The target is ribosome-binding factor A from Mycoplasmatota, a bacterial protein that helps the small ribosomal subunit mature. The binder, an antibody Fv, meets it at a site made of helices and adjoining loops.

Target sequence (possibly a single domain): MYNIVMNQISLRKKENQVQHLVASILMHDITNVNIQEPVVMDVKLSSDLSYLKVFVTLSGNEQKGIIALNNSALYVRKILAKSLDWRKVPEVKFYLDEVTENGSRIDQILREIQNQK

Starting binder: VH: EVQLQESGPSLVKPSQTLSLTCSVTGDSIRSDAWSWIRKFPGNKLEYMGYINSSRYMEYHPSLKSRISITRDTSKNQYYLQLNSVTTEDTATYYCARHKLDYWGQGTSVTVSS VL: DIVLTQSPATLSVTPGDSVSLSCRASQSVDDYLHWYQQKSHESPRLLIKYVSESVSGIPSRFSGSGSGTDFTLSINSVETEDFGMYFCQQSDDSPYTFGGGTKLEIK

A model of the two together, with the target as the first chain:
């Protein structure tokens, strides 16, 4: 029971760490012309650390930009492997994040908290 | 084979800035993450912080206000600056690859008037 | 900060003895616990990562065990080159911290 509580707290810390790290990678290490002004909005890390979803916005060229981001996913994973002090390095996949989707996600979380009470 | 070598002054006066250089050979620093660790008299080791390939930095909270880790990929070097030193900063300073699998030889720094 | 307490502070043994070094954490570090050896006038050397994972180039007489807050480094049949300091280090939570060390000495 103690380990379950610590794993949940640890997972949130790992998500925050890797979100900042991926944001830095996109800013400094990705120079593909098809990727226009990427901004990391959120990440979701599987509890076994095997899979990382990265939700981004792009200022334009969204269809080519997300393809180019995912073509760079192995390179991003290589940087994560050298920067993270984790037992396992997740596979990375990038998704377009919509402003409406982010707002709906926040609203859903707030409603779930209210319903539990 | 990755090799790291620390260089810098062995004596620094209180209130001054300690500046150390780590020269890396056998691999480029560009694609990896690099740390500074120090060992106080009495065998106490302290992890000071690191810098990665994306210029992401993480520092020990007690040092955050006066530490800076930077790099120069054209020289294959990374650096430690520690401001406003006191005698409590007297230690052997090590550079190391972030996963702590490769270490430099260490450089002894004394902070004294 | 997570405090790592190593015991004993000094362990005196004869070559050929088998020994165990203890590291206890002030809170769970899961399996993010690593072991280092430092001989006189040398830099630390990584011996064991993640409690029990072997490191290339390290003799098989070194092994690790434990979980959560209690960890052990075992040296089966100590050799003369094994004398020196041994440190545990956790990477579960920031800041990363080291134990105070165990000195392994002859006799």
């Amino acid at each position: 029971m103690y380990n379950i509580v610590m794993n949940q707290i640890s997972l949130r810390k790992k998500e925050n760490q890797v979100q900042h790290l991926v944001a830095s990678i996109l800013m400094h290490d990705i120079t593909n012309v098809n990727i226009q002004e990427p901004v990391v909005m959120d990440v979701k890390l599987s509890s076994d650390l095997s899979y990382l979803k990265v939700f981004v916005t792009l200022s334009g060229n969204e269809q080519k930009g997300i393809i180019a981001l995912n073509n760079s996913a192995l390179y991003v994973r290589k940087i994560l492997a050298k920067s993270l002090d984790w037992r396992k390095v997740p596979e990375v996949k990038f998704y377009l994040d919509e402003v409406t989707e982010n707002g709906s996600r926040i609203d859903q979380i707030l409603r779930e908290i209210q319903n539990q009470k | 084979e990755v090799q790291l070598q620390e260089s810098g002054p062995s004596l620094v006066k209180p209130s001054q800035t300690l500046s150390l250089t780590c020269s890396v050979t056998g691999d480029s620093i560009r694609s990896d993450a690099w740390s500074w660790i120090r060992k106080f008299p009495g065998n106490k080791l302290e992890y000071m912080g690191y810098i990665n390939s994306s210029r992401y930095m993480e520092y020990h909270p007690s040092l955050k206000s006066r530490i800076s880790i930077t790099r120069d990929t054209s020289k294959n070097q990374y650096y430690l600056q520690l401001n406003s030193v006191t005698t409590e900063d007297t230690a052997t300073y090590y550079c190391a690859r972030h996963k702590l699998d490769y270490w430099g030889q260490g450089t002894s720094v004394t902070v004294s008037s | 900060d997570i405090v790592l307490t190593q015991s004993p502070a000094t362990l005196s043994v004869t070559p050929g003895d088998s020994v165990s070094l203890s590291c206890r954490a002030s809170q769970s570090v899961d399996d993010y616990l690593h072991w280092y050896q430092q001989k006189s006038h040398e830099s630390p050397r990584l011996l064991i990562k993640y409690v029990s994972e072997s490191v290339s180039g390290i003799p098989s007489r070194f092994s690790g065990s434990g979980s959560g807050t209690d960890f052990t480094l075992s040296i089966n049949s100590v050799e003369t080159e094994d004398f020196g300091m041994y440190f545990c280090q956790q990477s579960d939570d920031s800041p990363y911290t080291f134990g105070g060390g165990t000195k392994l000495e002859i006799k």

The heavy chain lies against the target's helical residues from His20 to Asp29 and around Lys82 and Ser83. The light chain covers Asp85, Trp86 and Arg87 in a loop and reaches Lys13. Numbering is sequential along each chain, and residues with no heavy-chain or light-chain label belong to the target. All structures here are modelled, and every verdict on binding is a prediction drawn from those models, with nothing measured.

What does light-chain S28F do to the starting design, where this CDR-L1 serine has no lasting contact with the target? Predicted binding is about the same. The phenylalanine finds no steady partner either, and although some contacts shift elsewhere, the ring apparently adds nothing. The starting design remains the running best.

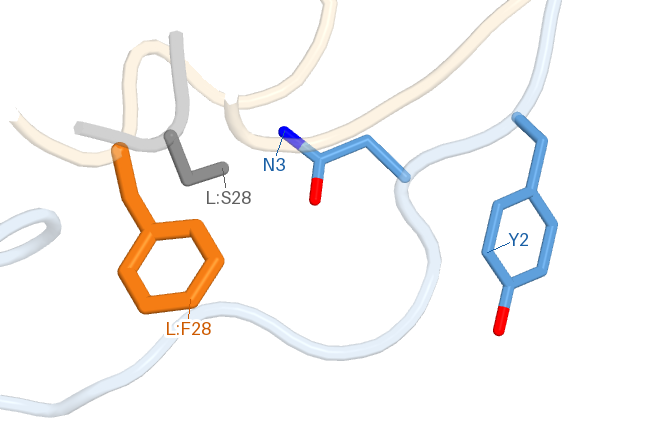
Light-chain S28F near the target's Tyr2 and Asn3, with the old side chain gray, the new one orange and target residues blue. Only one of the repeated predictions is pictured each time, with dashes for its possible hydrogen bonds; a bond that most other predictions lack is treated as absent in the text.

Heavy-chain His98, in CDR-H3, rests against Ser83 and hydrogen-bonds to its backbone. How does H98Y fare? It ranks worse and is dropped. The mutant has no reliable pose, so its contacts are unknown, but the longer tyrosine may be unable to fit where histidine makes its bond.

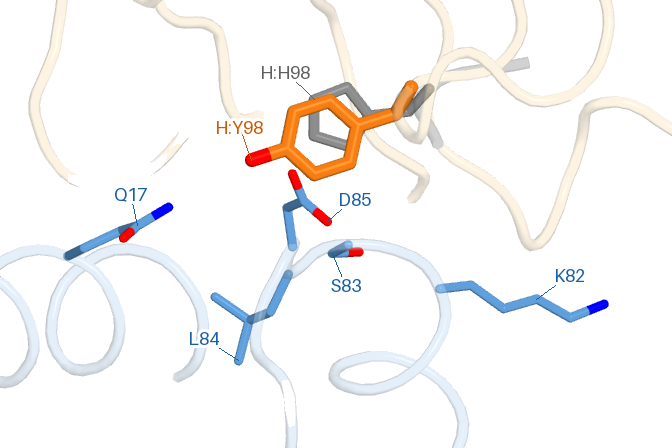
Heavy-chain H98Y with the target's Gln17 and Lys82 through Asp85.

Heavy-chain Asn52 touches and hydrogen-bonds to Ser83, while heavy-chain Lys99 lies against Lys82 and bonds to the backbone of Ala81 and Leu84. What follows from N52Y together with K99W? The pair is expected to hurt and is not kept. No dependable pose emerges. Bulky rings could disrupt either set of hydrogen bonds, and the blame cannot be divided.

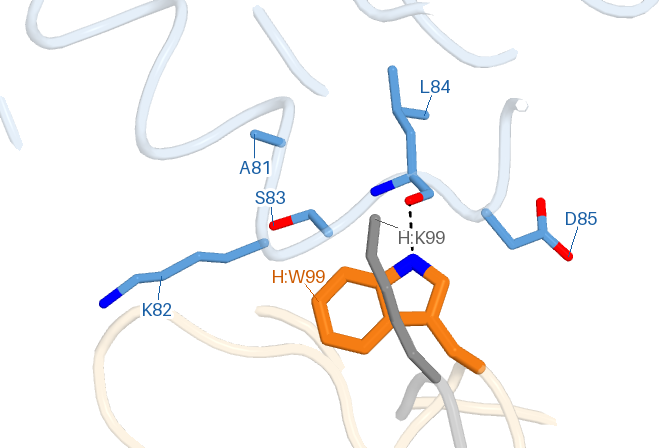
Heavy-chain K99W beside the target's Ala81 through Asp85.

In CDR-H2, heavy-chain Arg55 leans on His28, and heavy-chain Met57 has no regular target partner. What happens with R55N and M57T? The modelled interaction gets stronger, making this the running best. Neither new residue holds a contact, and heavy-chain Asn52 and Ser54 give up some of theirs. The contacts do not explain the gain, and neither mutation can be credited alone.

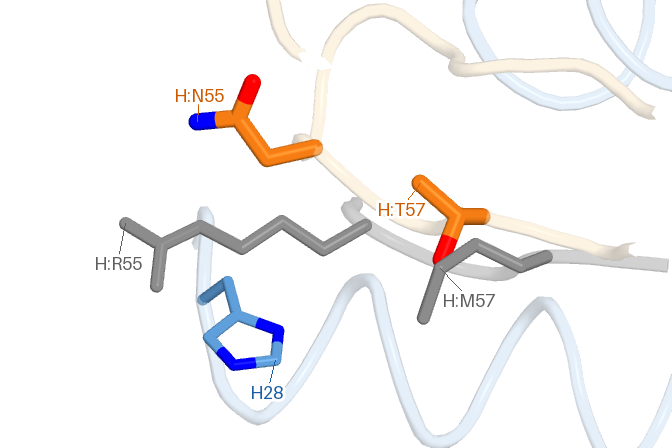
Heavy-chain R55N and M57T with the target's His28.

Light-chain Tyr96, in CDR-L3, only grazes Asp85. What is the effect of Y96K? Predicted binding is stronger, and the lysine is carried forward. It forms a salt bridge with Asp85, while light-chain Tyr50 and Ser91 lose hydrogen bonds to that residue. A positive partner probably serves the carboxylate better than those neutral donors did.

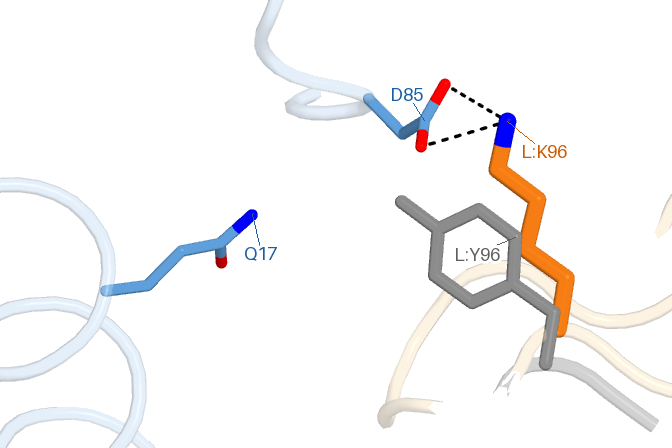
Light-chain Y96K with the target's Gln17 and Asp85.

How does S31E play out in heavy-chain CDR-H1, where the serine just brushes Lys82? The ranking is essentially unchanged, so serine stays. The glutamate makes a salt bridge with Lys78, but heavy-chain Ser54 loses its hold on Ile25 and His28. The changes may cancel, or an exposed charge pair may simply be worth little in water.

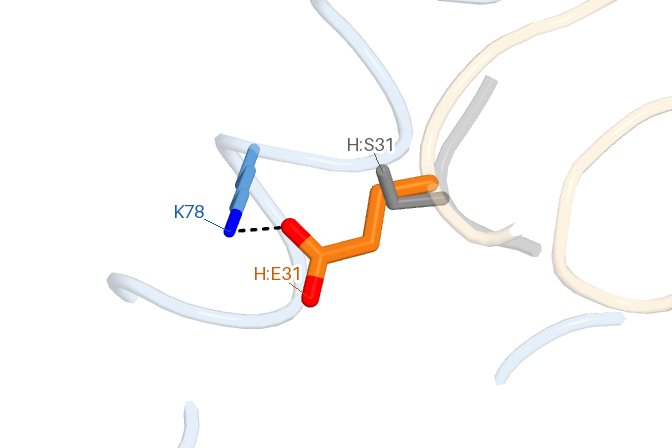
Heavy-chain S31E with the target's Lys78.

Heavy-chain Tyr56 lies across His20, Leu21 and Ser24. What comes of Y56S? Predicted binding is far weaker, and the mutation is discarded. The model cannot place this mutant with confidence. Serine is presumably too small to cover the stretch of helix that the ring shields.

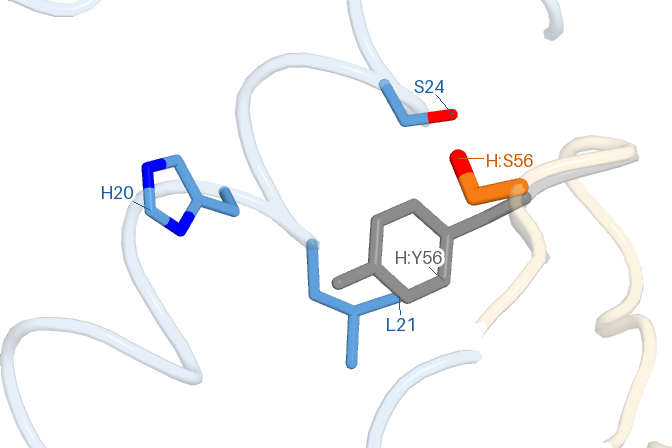
Heavy-chain Y56S, laid onto the earlier design's pose, with the target's His20, Leu21 and Ser24.

Heavy-chain Asp32 sits against Lys82 in a salt bridge, and heavy-chain Ser54 touches Ile25 and makes a backbone hydrogen bond with His28. Where do D32I and S54D lead? The mutant ranks far worse and is set aside, with no trustworthy pose. Isoleucine cannot form the salt bridge, and the new aspartate could be repelled by Asp29. Either might be responsible.

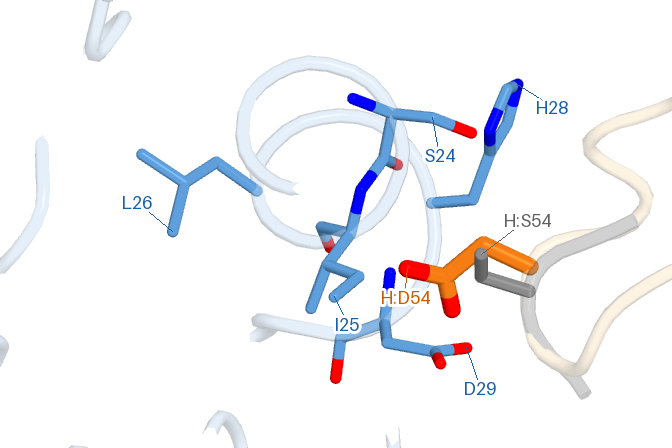
Heavy-chain S54D, laid onto the earlier design's pose, with the target's Ser24, Ile25, Leu26, His28 and Asp29.

Heavy-chain Ser53 has only glancing contact with Asp29 and Ile79. What if S53V is combined with S54Y, replacing the neighboring serine that meets Ile25 and His28? This is expected to hurt badly, and both serines stay. The valine scarcely reaches Ser83, whereas the tyrosine spreads over Leu21, Ser24, Ile25, His28 and Asp29, hydrogen-bonding to the last. However, heavy-chain Asp32 loses its salt bridge to Lys82, and heavy-chain Asn52 its bond to Ser83. The added bulk seems to buy local contact by displacing more valuable interactions.

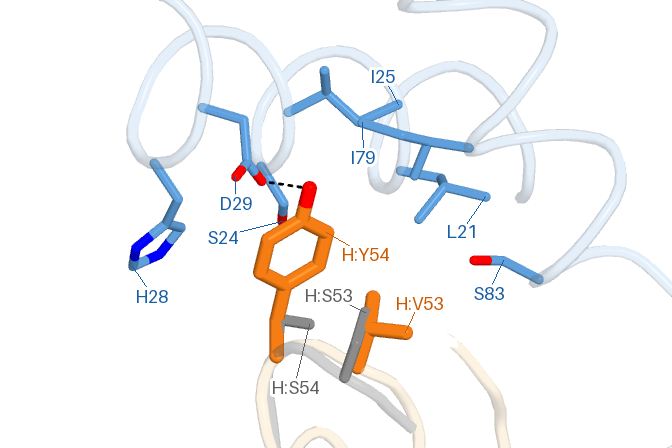
Heavy-chain S53V and S54Y, with the old binder laid onto the new pose, among target residues including Leu21, Ile25, Asp29 and Ser83.

What does Y56L do at the heavy-chain tyrosine covering His20, Leu21 and Ser24? The modelled interaction gets much weaker, so tyrosine is retained. No convincing pose is found. Taken with the serine result, this suggests that hydrophobicity is not enough and that the flat ring or its hydroxyl matters.

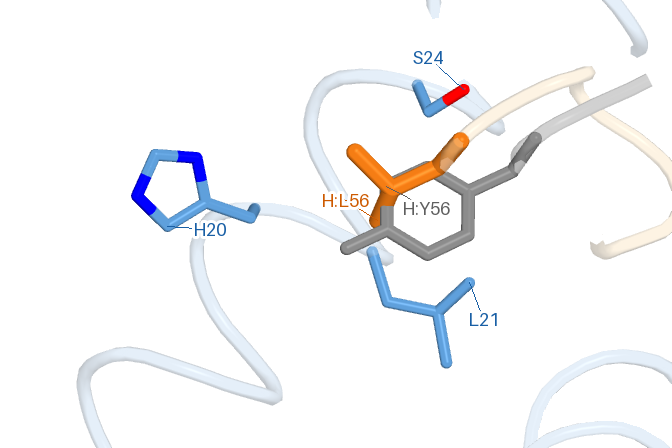
Heavy-chain Y56L with the target's His20, Leu21 and Ser24.

How does heavy-chain S54N compare with the serine next to Ile25 and His28? Predicted binding is weaker, and it is not adopted. The asparagine hydrogen-bonds to both the side chain and backbone of Ser24 and touches Asp29, but the serine's contacts vanish and light-chain Ser91 slips off Asp85. Even a modest increase in size may unsettle the fit here.

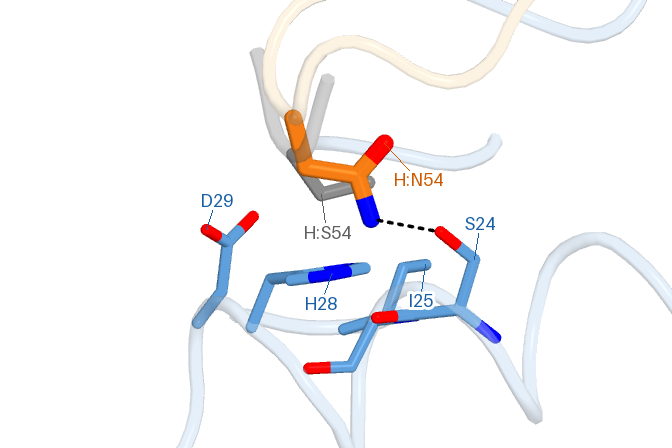
Heavy-chain S54N with the target's Ser24, Ile25, His28 and Asp29.

Light-chain Ser91 rests on Asp85. What results from S91I? It ranks better and joins the running best. Isoleucine touches the same residue, while light-chain Asp92 loses a salt bridge to Lys14. The contacts offer no clear explanation, though a larger nonpolar side chain might fill space beside the pair formed by Asp85 and light-chain Lys96.

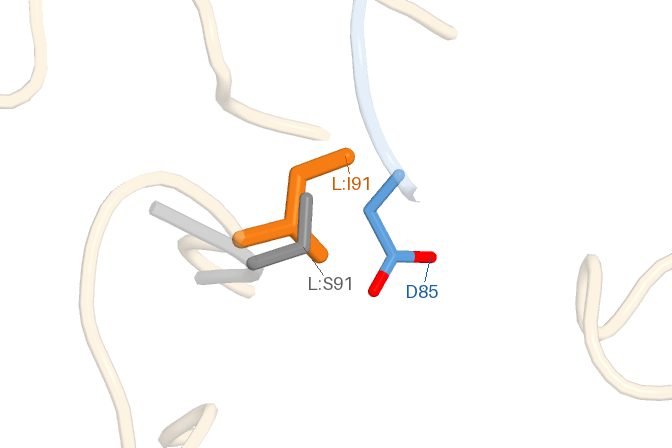
Light-chain S91I with the target's Asp85.

Heavy-chain Asn52 hydrogen-bonds to Ser83. What does N52D change? Predicted binding becomes far weaker, so asparagine stays. The aspartate has nearly the same shape and still bonds to Ser83, which points to charge as the likely problem. A carboxylate is costly to shield from water when no positive group pairs with it.

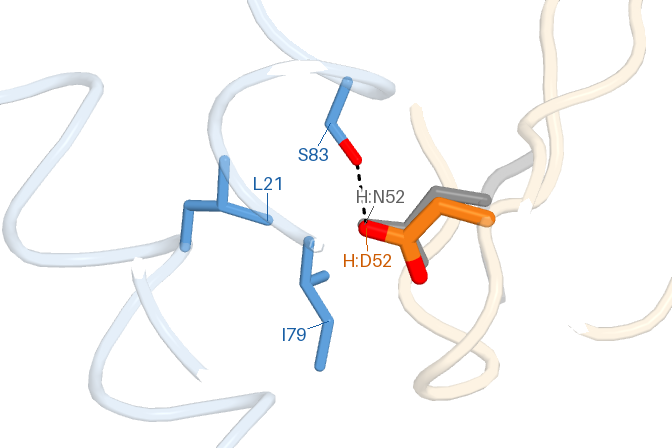
Heavy-chain N52D with the target's Leu21, Ile79 and Ser83.

Heavy-chain Tyr56 covers His20, Leu21 and Ser24, heavy-chain His98 holds Ser83, and light-chain Tyr50 bonds to the Trp86 backbone and lies against Arg87. What happens under heavy-chain Y56W and H98E plus light-chain Y50N? The combination ranks far worse and is abandoned. Its pose is too uncertain to read. With separate parts of the interface altered together, the result cannot tell us whether tryptophan alone would be tolerated.

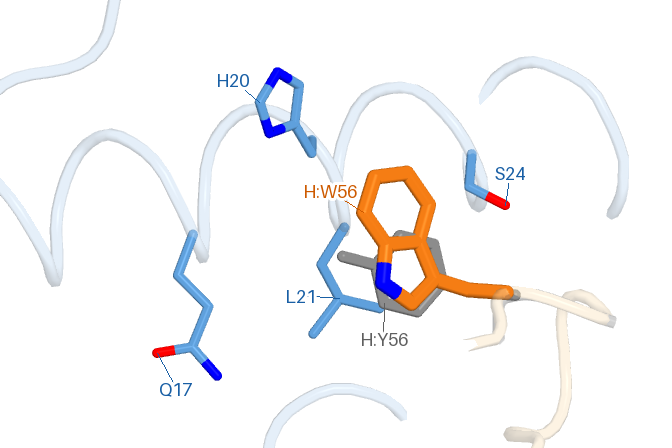
Heavy-chain Y56W, laid onto the earlier design's pose, with the target's Gln17, His20, Leu21 and Ser24.

Heavy-chain Ser53 skims Asp29 and Ile79, heavy-chain Ser54 now touches Ile25 and bonds to Asp29, and light-chain Tyr32 lies against Trp86 and Arg87, bonding to the latter's backbone. How do heavy-chain S53T and S54E with light-chain Y32S fare? The modelled interaction gets far weaker, and none is kept. There is no firm pose. An acid facing Asp29 and the loss of an aromatic ring are both plausible causes.

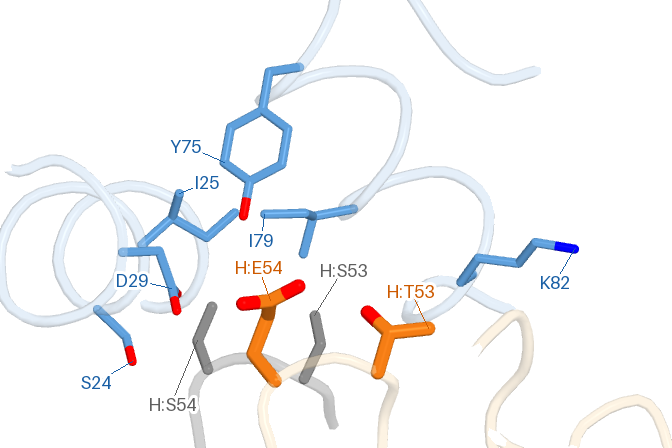
Heavy-chain S53T and S54E with the target's Ser24, Ile25, Asp29, Tyr75, Ile79 and Lys82.

Heavy-chain Ser53 still hardly meets Asp29 and Ile79, light-chain Glu53 forms a salt bridge with Arg87, and light-chain Ile91 touches Asp85. What about heavy-chain S53Q with light-chain E53Q and I91V? The set is expected to help and becomes the running best. Heavy-chain Gln53 bonds to the Lys78 backbone and lies along Ile79 and Lys82, and heavy-chain Ala33 also comes against Lys82. Light-chain Val91 stays on Asp85, while light-chain Gln53 only brushes Arg87. The heavy-chain glutamine's reach is a plausible source of the gain, but no mutant isolates it.

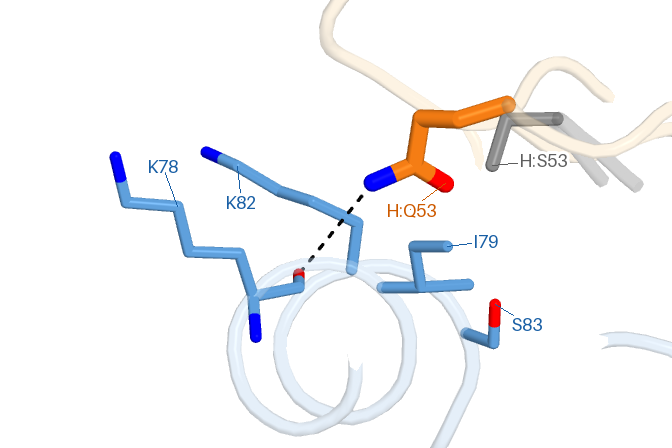
Heavy-chain S53Q with the target's Lys78, Ile79, Lys82 and Ser83.

Heavy-chain Tyr50 presses against Ser83. What does Y50D do there? It ranks worse, and the running best stands. The aspartate makes no lasting contact, heavy-chain His98 trades its backbone bond with Ser83 for one with Lys82, and heavy-chain Ala33 leaves Lys82. The ring probably helps seat this part of the target.

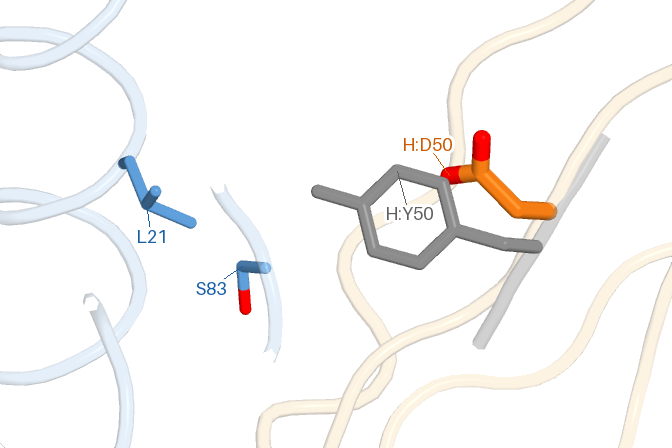
Heavy-chain Y50D with the target's Leu21 and Ser83.

Heavy-chain Ser31 makes slight contact with Lys82, and light-chain Asp93 touches Lys13. What comes of heavy-chain S31I with light-chain D93E? Predicted binding is much weaker, and both are dropped. The isoleucine settles against Lys82 and the glutamate forms a salt bridge with Lys13, yet heavy-chain Ala33 and Gln53 lose Lys82 and heavy-chain Tyr50 loses Ser83. Isoleucine may be competing with its neighbors for the lysine, though the two mutations cannot be separated.

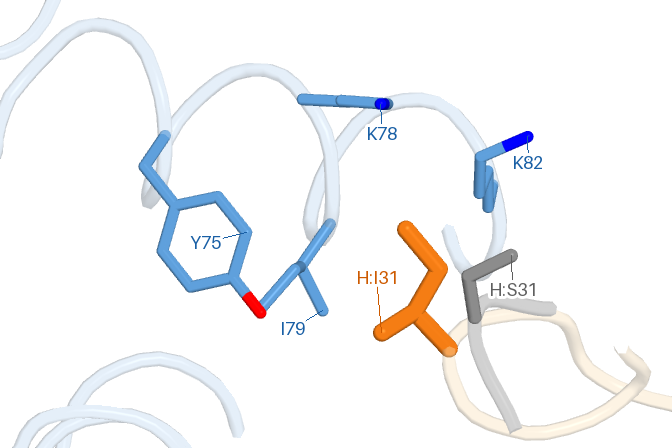
Heavy-chain S31I, with the old binder laid onto the new pose, beside the target's Tyr75, Lys78, Ile79 and Lys82.

The best design overall carries heavy-chain S53Q, R55N and M57T and light-chain E53Q, S91V and Y96K. It ranks far better than the start, and its interface is predicted with confidence.

Final binder: VH: EVQLQESGPSLVKPSQTLSLTCSVTGDSIRSDAWSWIRKFPGNKLEYMGYINQSNYTEYHPSLKSRISITRDTSKNQYYLQLNSVTTEDTATYYCARHKLDYWGQGTSVTVSS VL: DIVLTQSPATLSVTPGDSVSLSCRASQSVDDYLHWYQQKSHESPRLLIKYVSQSVSGIPSRFSGSGSGTDFTLSINSVETEDFGMYFCQQVDDSPKTFGGGTKLEIK

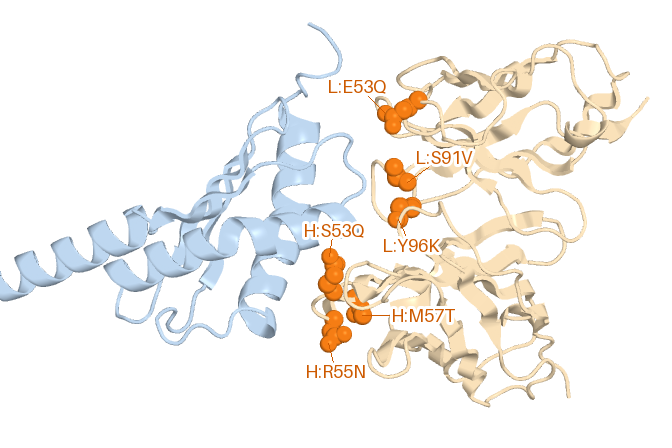
The final complex, with the target pale blue, the binder pale orange and side chains that differ from the start as orange spheres.

The predictions favor a binder that closely surrounds the target's Lys82 to Arg87. In the best model, heavy-chain Asp32 pairs with Lys82, heavy-chain Gln53 reaches toward Lys78 and Ile79, and heavy-chain Lys99 bonds to backbone nearby. Ser83 is best served by heavy-chain Tyr50, a neutral Asn52 and His98. Asp85 favors a positive partner at light-chain 96, with a branched nonpolar residue at light-chain 91. Light-chain Tyr32 and Tyr50 cover Trp86 and Arg87, and light-chain Asp31 pairs with the arginine, although none of these is tested alone. On the other helix, the models prefer tyrosine at heavy-chain 56 over Leu21 and Ser24, and a small serine at heavy-chain 54.

The predictions argue against acids at heavy-chain 50 and 52, larger residues at heavy-chain 54, tyrosine at heavy-chain 98 and nonaromatic replacements at heavy-chain 56. They also give little reason to chase salt bridges or extra packing at the rim when these disturb the hold on Lys82 and Ser83.